# Reading side-chain edits in a minibinder against a head-tail connector protein

The starting design was an 88-residue helical minibinder, set with its first two helices against a mostly helical face of a head-tail connector protein from Beijerinckiaceae. All structures and binding outcomes here came from computational prediction, and none was measured.

Target sequence: MTDYIDLADLKAHLNIIGNDDDELLNSKISAASEWIDTWILPLDPLLPVPNPLREAVRKLAADFYEHRESSNNEATIETQFDVFILLLPYREFEF

Starting binder: MSEKLEKILRDFLDILKELNKKGNVKPSDVNDILGVFLKSKSAEEVLKKLKKFANDDKKFSKKLRKVLRDLIDELENNMDLVKEVYDN

Computed backbone of the complex, before any changes:
């Protein structure tokens, strides 16, 4: 699986104590992880997920959750840029 | 990435946020443009792709294409900084 952070990580980031949104939060982590996967090279499964990629998923999932009133998982433009900066060293090359 | 190149890109993004508020830029347009940097193998390829976008009047609004041409000019004036992203 390609989830880069766990539920507890995201809940701590958002200061969420209760469990009412657990399923929603997990779906946002999955969506963010899948989005990140489209841009980066395959990670070495024997190594820990690099911290910049964990931060990228954290930022993106939080943005999806906080703007969930929109009908789709579209990051704000500012979050897209912040995530872009974190992804750049891990970028996918097509050659 | 150098501080100067990051500022160039952030200034560009601030303009895109303004255009988005007016309906001239969608988040998917931003994704396409940032994707050029993530998927390209050289600074030259980045400029080639961005110029293609700047000429695509069927996909991108006139206002977005104008701002993209301004970005292209800025990047060409700072090609050494763009090349550093793709050098080891």
């Amino acid at each position: 699986m390609t989830d880069y952070i766990d539920l507890a990580d995201l809940k701590a980031h958002l200061n969420i104590i209760g469990n009412d949104d657990d399923e929603l939060l997990n779906s946002k982590i999955s969506a963010a992880s899948e989005w990140i996967d489209t841009w980066i090279l395959p990670l070495d499964p024997l190594l820990p997920v690099p911290n910049p990629l964990r931060e990228a998923v954290r930022k993106l999932a939080a943005d999806f959750y906080e703007h969930r009133e929109s009908s789709n998982n579209e990051a704000t433009i500012e979050t897209q840029f912040d995530v872009f900066i974190l992804l750049l060293p891990y970028r996918e090359f097509e050659f | 990435m150098s501080e100067k190149l990051e500022k160039i890109l952030r200034d560009f993004l601030d303009i895109l946020k303004e255009l988005n508020k007016k309906g001239n830029v969608k988040p998917s347009d931003v994704n396409d443009i940032l994707g050029v940097f993530l998927k390209s193998k050289s600074a030259e390829e980045v400029l080639k792709k961005l110029k293609k976008f700047a000429n695509d009047d069927k996909k991108f609004s006139k206002k977005l294409r104008k701002v993209l041409r301004d970005l292209i000019d800025e990047l060409e004036n700072n090609m050494d900084l763009v090349k550093e992203v793709y050098d080891n």

On binder helix 1, L9, R10, L13, K17 and N20 lay along a hydrophobic strip formed by target I77, F81 and F84, with salt bridges from R10 to target D82 and from K17 to target E78. Helix 2 ran from P27, beside target E74, through V30, L34 and F37 on the same strip, to L38 among target W39, F84, L87 and L88. On helix 4, binder V85 and Y86 met target R91.

## 1. Candidate L13A/N31H

Given L13A/N31H, predicted binding to the target rose over that of the starting design. On helix 1, L13 had touched target I77, E78 and F81, whereas alanine kept only F81, which binder F12 and L16 now reached in place of L9 and R10. On helix 2, H31 retained the asparagine's backbone hydrogen bond to target Q80, settled against target W35 and W39, and hydrogen-bonded to W39. Binder P27 also gained a backbone hydrogen bond to target Q80.

Histidine's flat, polar ring plausibly suited the tryptophans, and alanine may have let helix 1 reseat, but neither edit was tested alone. Both were carried forward in the running best.

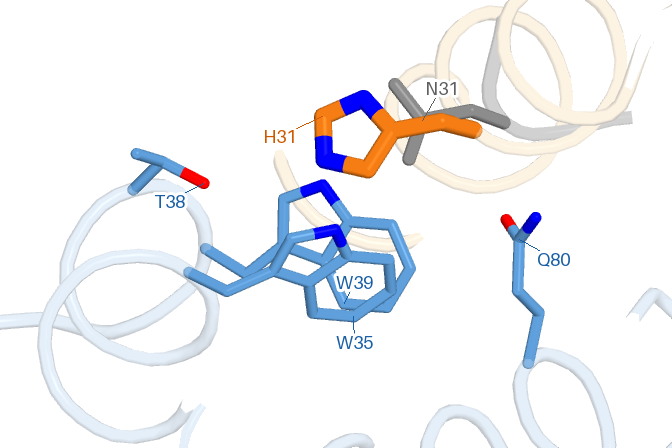
N31H beside target W35, T38, W39 and Q80, with the old side chain in gray, the new one in orange and target residues in blue. Each close-up shows one of several predicted models, with close polar atoms joined by dashes; the text goes by what most predictions agree on, which may be fewer bonds.

## 2. Candidate R10Y/L34F

The short version for R10Y/L34F: predicted binding was far worse than for the running best. Tyrosine at binder position 10 traded the salt bridge with target D82 for contact with target I85. In mid-helix 2, F34 still touched target Q80, F81 and F84 but lost W39, and the hydrogen bonds from binder P27 and H31 disappeared. The larger ring may have displaced helix 2, although the lost charge pair could matter as much. Neither edit was kept.

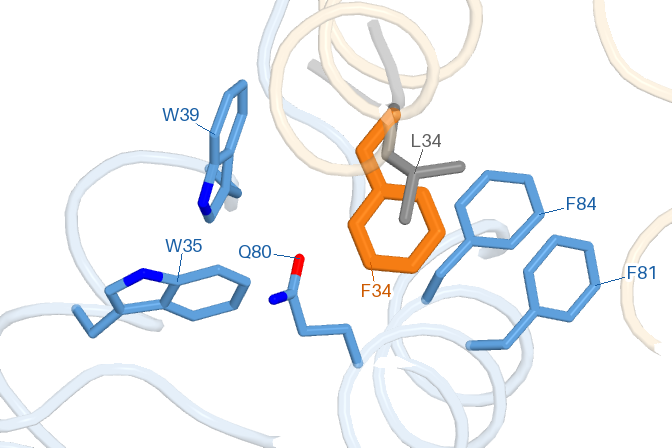
L34F with target W35, W39, Q80, F81 and F84.

## 3. Candidate H31N/L38V

H31N/L38V was expected to weaken the complex greatly. Back as asparagine, binder residue 31 touched only target W35 and no longer hydrogen-bonded to W39 or Q80. Further along helix 2, valine kept the leucine's contacts with target W39, F84 and R91 but fell short of L87 and L88. Both side chains shrank, probably loosening the helix in two places, and the pair was discarded.

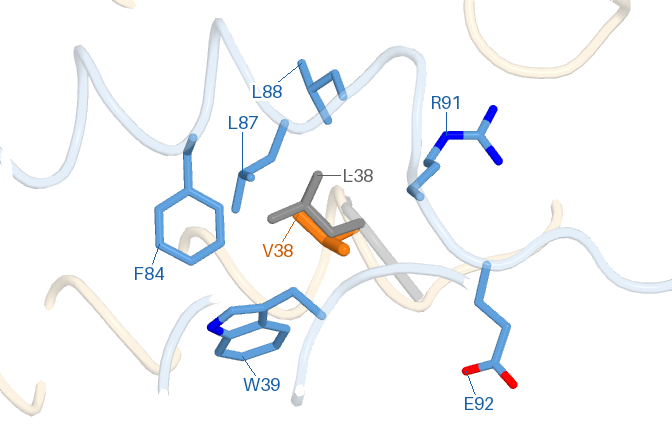
L38V among target W39, F84, L87, L88, R91 and E92.

## 4. Candidate L9F/V30H

When L9F/V30H went into the binder, predicted affinity fell sharply. F9 on helix 1 touched target F84, as leucine had. V30 on helix 2 had nestled among target I77, Q80 and F81, but histidine reached only I77, and neighbouring binder H31 lost its contact with target W35 and its hydrogen bond to W39. A polar ring seems a poor substitute in that largely hydrophobic spot, though L9F may have contributed. The running best stood.

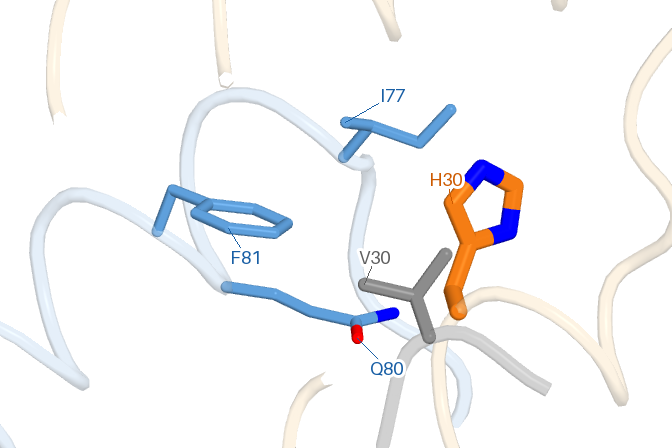
V30H next to target I77, Q80 and F81.

## 5. Candidate M1L/S40F

With M1L/S40F, modelled binding dropped. At the binder's N-terminus, leucine lay against target L88 just as methionine had. At the end of helix 2, S40 had only grazed target R91, while F40 made a backbone hydrogen bond to it. These contacts did not explain the decline, and both edits were left behind.

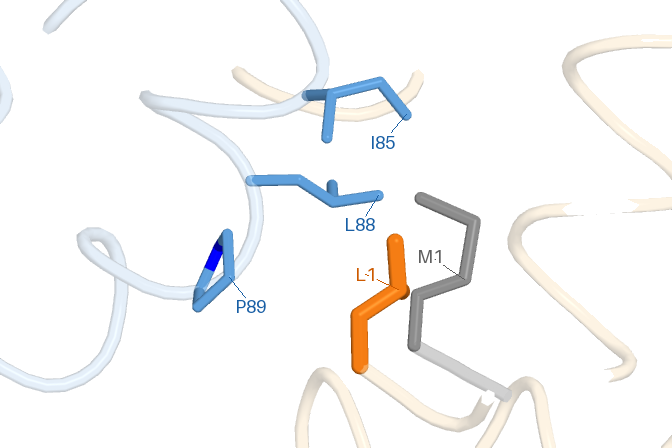
M1L near target I85, L88 and P89.

## 6. Candidate V30L

The prediction for V30L, in short, was worse binding. Leucine held on to target I77 and Q80 but lost F81. That target ring also exchanged binder F12 and L16 for L9 and R10, and binder L34 came away from target Q80. Since leucine is also hydrophobic, this single edit suggested that shape mattered here, with compact valine fitting better. V30 stayed.

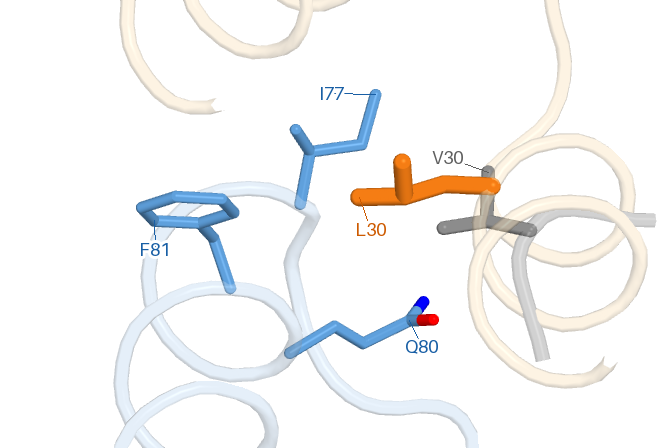
V30L alongside target I77, Q80 and F81.

## 7. Candidate V30E

V30E was expected to weaken the complex severely. No reliable placement emerged, so there were no new contacts to compare with the valine's. A reasonable inference is that a carboxylate among target I77, Q80 and F81 would have to shed water with no positive partner to compensate. The edit was dropped.

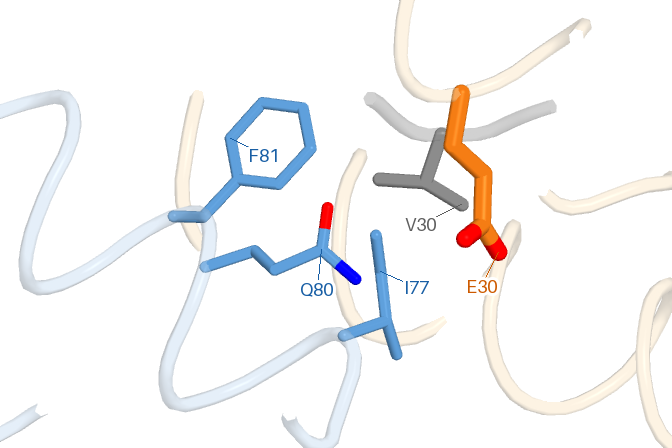
The V30E site with target I77, Q80 and F81.

## 8. Candidate V30F/K41E

Putting V30F/K41E into the binder lowered its computed affinity. F30 touched target I77, Q80 and F81, like valine, but binder F12 and L16 left target F81, and H31 lost its hydrogen bond to target W39. In the loop after helix 2, K41 had lacked a stable partner, whereas E41 brought a negative charge close to target E94. Crowding, repulsion or both could account for the result, and neither edit was retained.

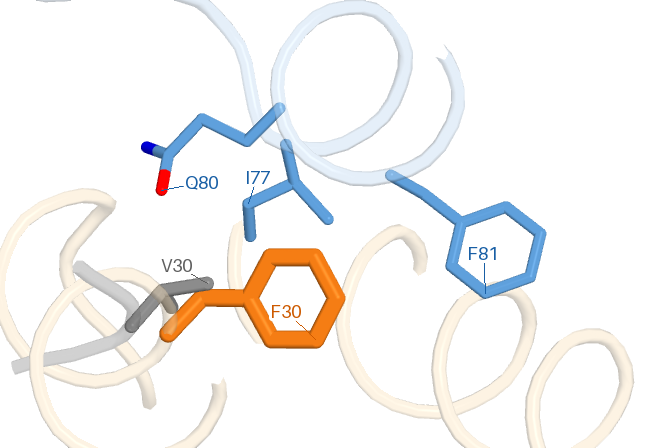
V30F beside target I77, Q80 and F81.

## 9. Candidate L38W

Predicted binding, given L38W, went down. Binder L38 had contacted target W39, F84, L87, L88 and R91. Tryptophan extended to target I40 and F95 and formed backbone-involving hydrogen bonds with W39 and R91, yet both it and binder L9 lost target F84. The bulky ring may have gained reach at the expense of a snug fit, a reminder that new contacts need not help. The running best was unchanged.

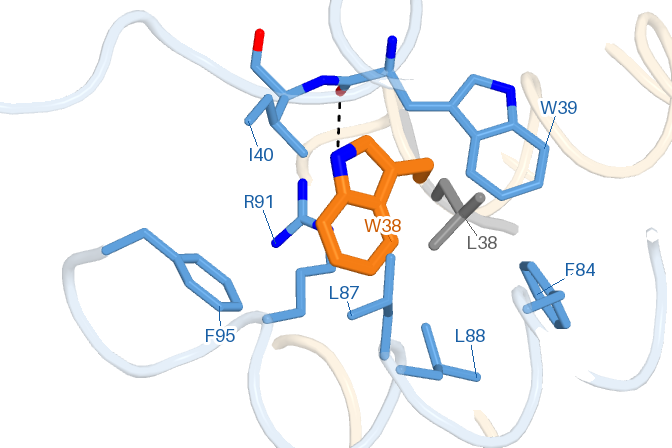
L38W among target W39, I40, F84, L87, L88, R91 and F95.

## 10. Candidate L38D

The short version for L38D: much worse predicted binding. Aspartate kept only target R91, giving up W39, F84, L87 and L88. A short, charged side chain presumably could not cover this hydrophobic patch, and the nearby arginine was evidently no compensation. It was not carried forward.

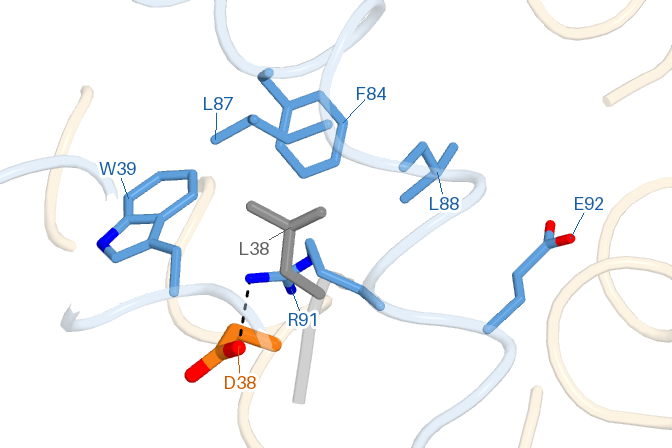
L38D with target W39, F84, L87, L88, R91 and E92.

## 11. Candidate M1V/K39H

M1V/K39H was predicted to weaken the complex. Binder V1 preserved the methionine's contact with target L88, and H39, late in helix 2, preserved the lysine's hydrogen bond to the backbone of target T38. The contacts thus offered no explanation, although histidine generally favors helices less than lysine does. The pair was set aside.

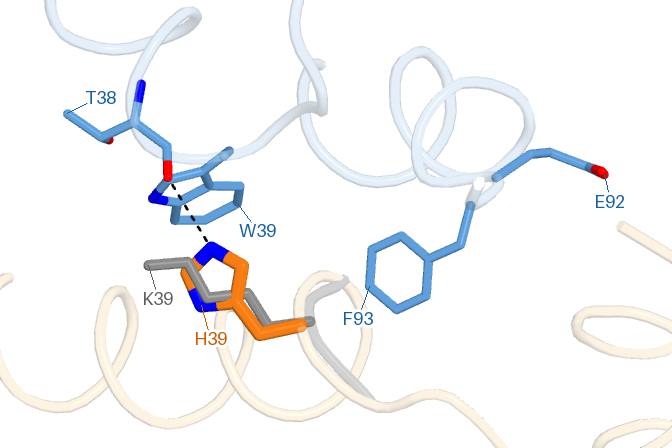
K39H near target T38, W39, E92 and F93.

## 12. Candidate F12Y

When F12Y went into the binder, predicted affinity held about level. F12 on helix 1 had leaned on target F81, while tyrosine found no lasting contact. Binder L16 and V30 also left that target ring, but L9 and R10 took it up, which may have balanced the losses. With no clear gain, F12 remained.

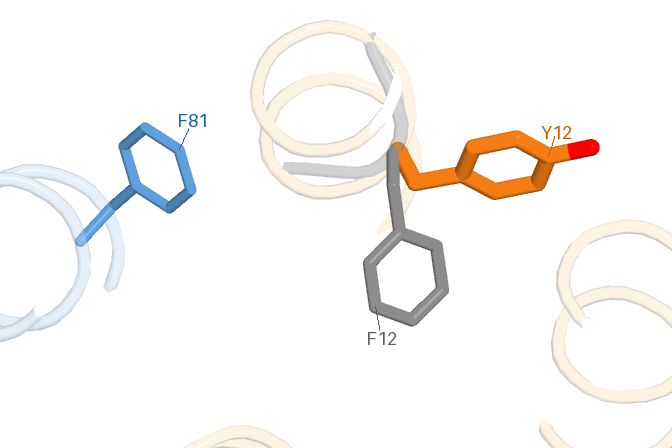
F12Y and target F81.

## 13. Candidate L38I

Given L38I, modelled binding to the target rose. Isoleucine kept the leucine's contacts with target W39, F84, L88 and R91 and gave up L87, so the contacts alone did not explain the gain. The two side chains have the same size, but isoleucine branches nearer the backbone, and that shape may have fitted the patch more comfortably. L38I joined L13A/N31H in the running best.

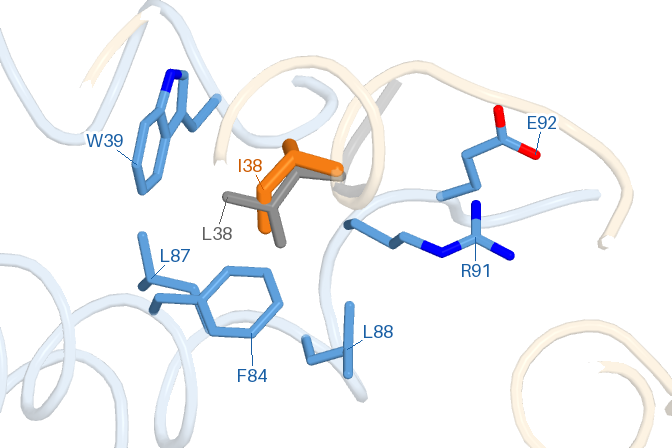
L38I among target W39, F84, L87, L88, R91 and E92.

## 14. Candidate F37L

In brief, F37L was predicted to bind far worse than the new running best. Leucine still touched target F84, as the phenylalanine had, but the effects spread up helix 2 and beyond. Binder P27 lost its backbone hydrogen bond to target Q80, V30 lost contact with Q80, and K17 left target I77. The aromatic ring may have braced the binder's helices in a way leucine could not. F37 was retained.

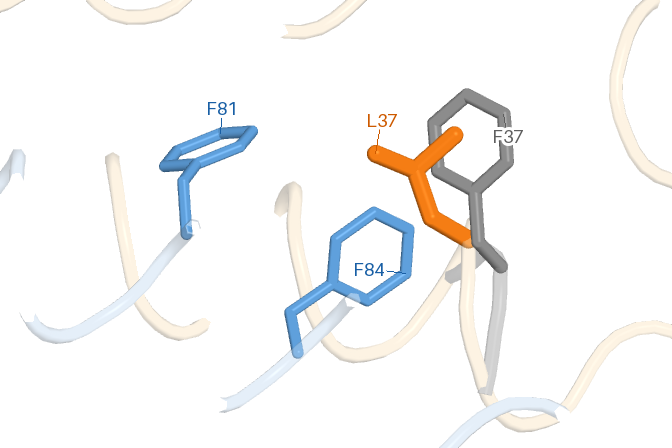
F37L beside target F81 and F84.

## 15. Candidate K17M

K17M was expected to make the complex weaker. On helix 1, lysine had rested against target I77 while forming a salt bridge with E78. Methionine touched both target residues but could not pair with the charge, the likeliest reason for the decline. A new hydrogen bond from binder H31 to target T38 did not make up for it, and K17 stayed.

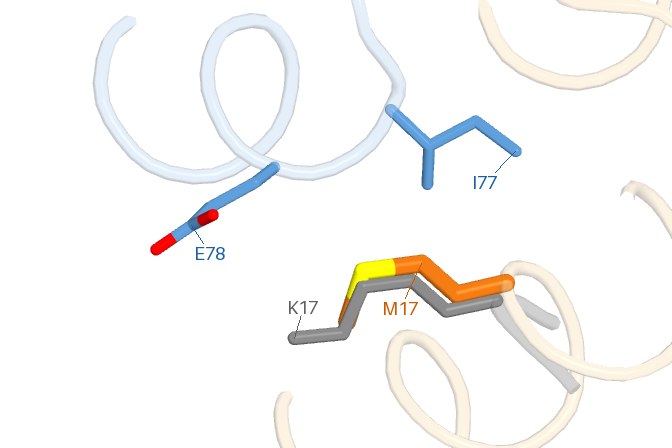
K17M next to target I77 and E78.

## 16. Candidate I38M

With I38M in the binder, computed affinity stayed about the same. Methionine covered target W39, F84, L88 and R91, like isoleucine, and also reached L87. Its flexible hydrophobic chain probably adapted to the patch. Contact with target L87 did not appear decisive, since isoleucine had done as well without it. The running best kept I38.

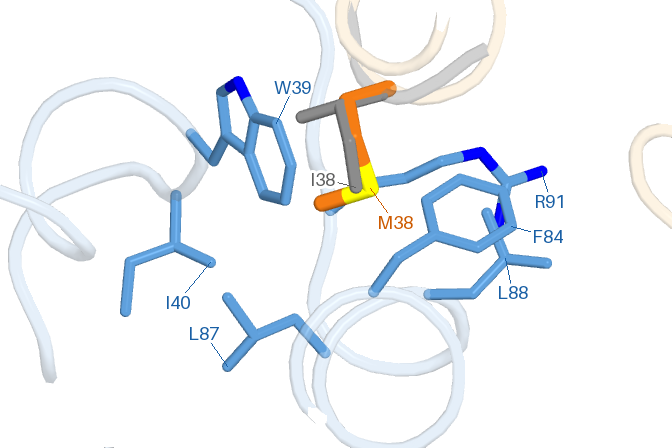
I38M with target W39, I40, F84, L87, L88 and R91.

## 17. Candidate D11N/I38M

Predicted binding, given D11N/I38M, stayed roughly level. Binder position 11 on helix 1 had no persistent target partner as either aspartate or asparagine. M38 again added target L87, and binder M1 picked up target I85. Since I38M alone had also been neutral, the charge at position 11 seemed to matter little. Neither edit was adopted.

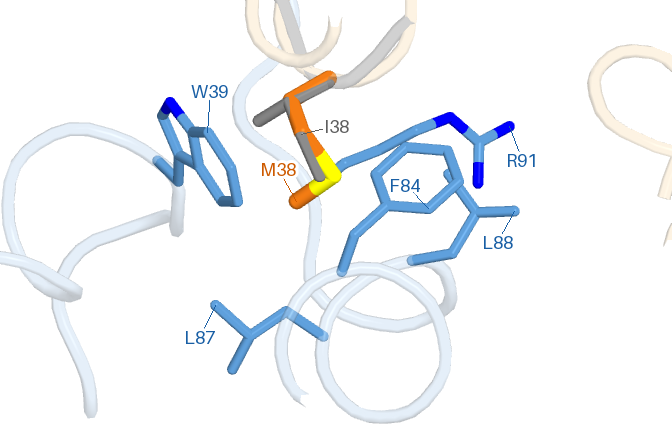
I38M beside target W39, F84, L87, L88 and R91.

## 18. Candidate A13P/S28K

The short version for A13P/S28K: worse predicted binding. Proline touched target F81 as alanine had, while K28, early in helix 2, lost the serine's faint contact with target E74. Elsewhere, binder R10 lost its salt bridge to target D82, V30 left target F81, and I38 left target R91. Proline lacks the backbone NH that a helix relies on and may have distorted helix 1, but its effect was not separated from that of S28K. Both were dropped.

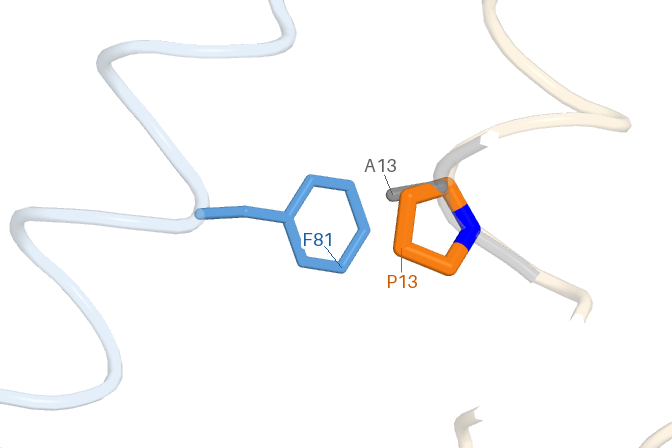
A13P and target F81.

## What this target wants from a binder

The best design overall was candidate 13, carrying L13A/N31H/L38I. It was predicted to bind far better than the starting design, with a confidently modelled interface.

Final binder: MSEKLEKILRDFADILKELNKKGNVKPSDVHDILGVFIKSKSAEEVLKKLKKFANDDKKFSKKLRKVLRDLIDELENNMDLVKEVYDN

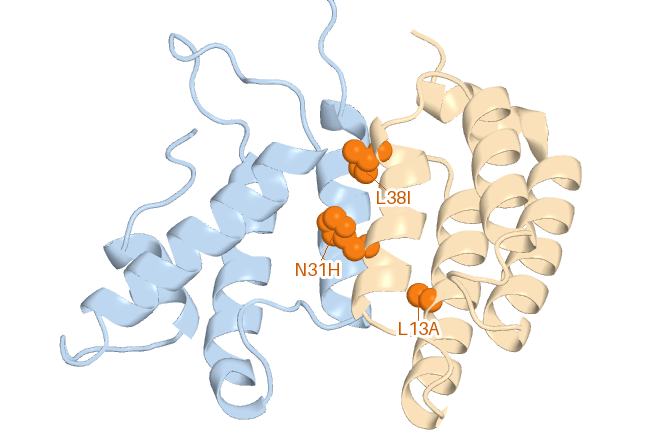
The whole final complex, with the target in pale blue, the binder in pale orange and the side chains changed by L13A/N31H/L38I as orange spheres.

The predictions favor a closely fitted hydrophobic face on binder helix 2. That means compact valine at position 30 against target I77, Q80 and F81, aromatic F37 against target F84, and isoleucine or methionine at 38 against target W39, F84, L88 and R91. Binder L34 sits in the middle of this face, though it was only changed in a pair. Histidine at binder position 31, beside target W35 and W39, is favored together with a small alanine at 13.

On helix 1, the predictions favor hydrophobic cover for target F81, flanked by positive charges: K17 for target E78 and, less certainly, R10 for target D82. They disfavor acidic residues at binder positions 30 and 38, larger side chains at 30, tryptophan at 38 and leucine at 37. On the weaker evidence of paired edits, they also argue against valine at 38 and proline at 13. Across this surface, they appear to reward side-chain fit more than extra bulk or reach.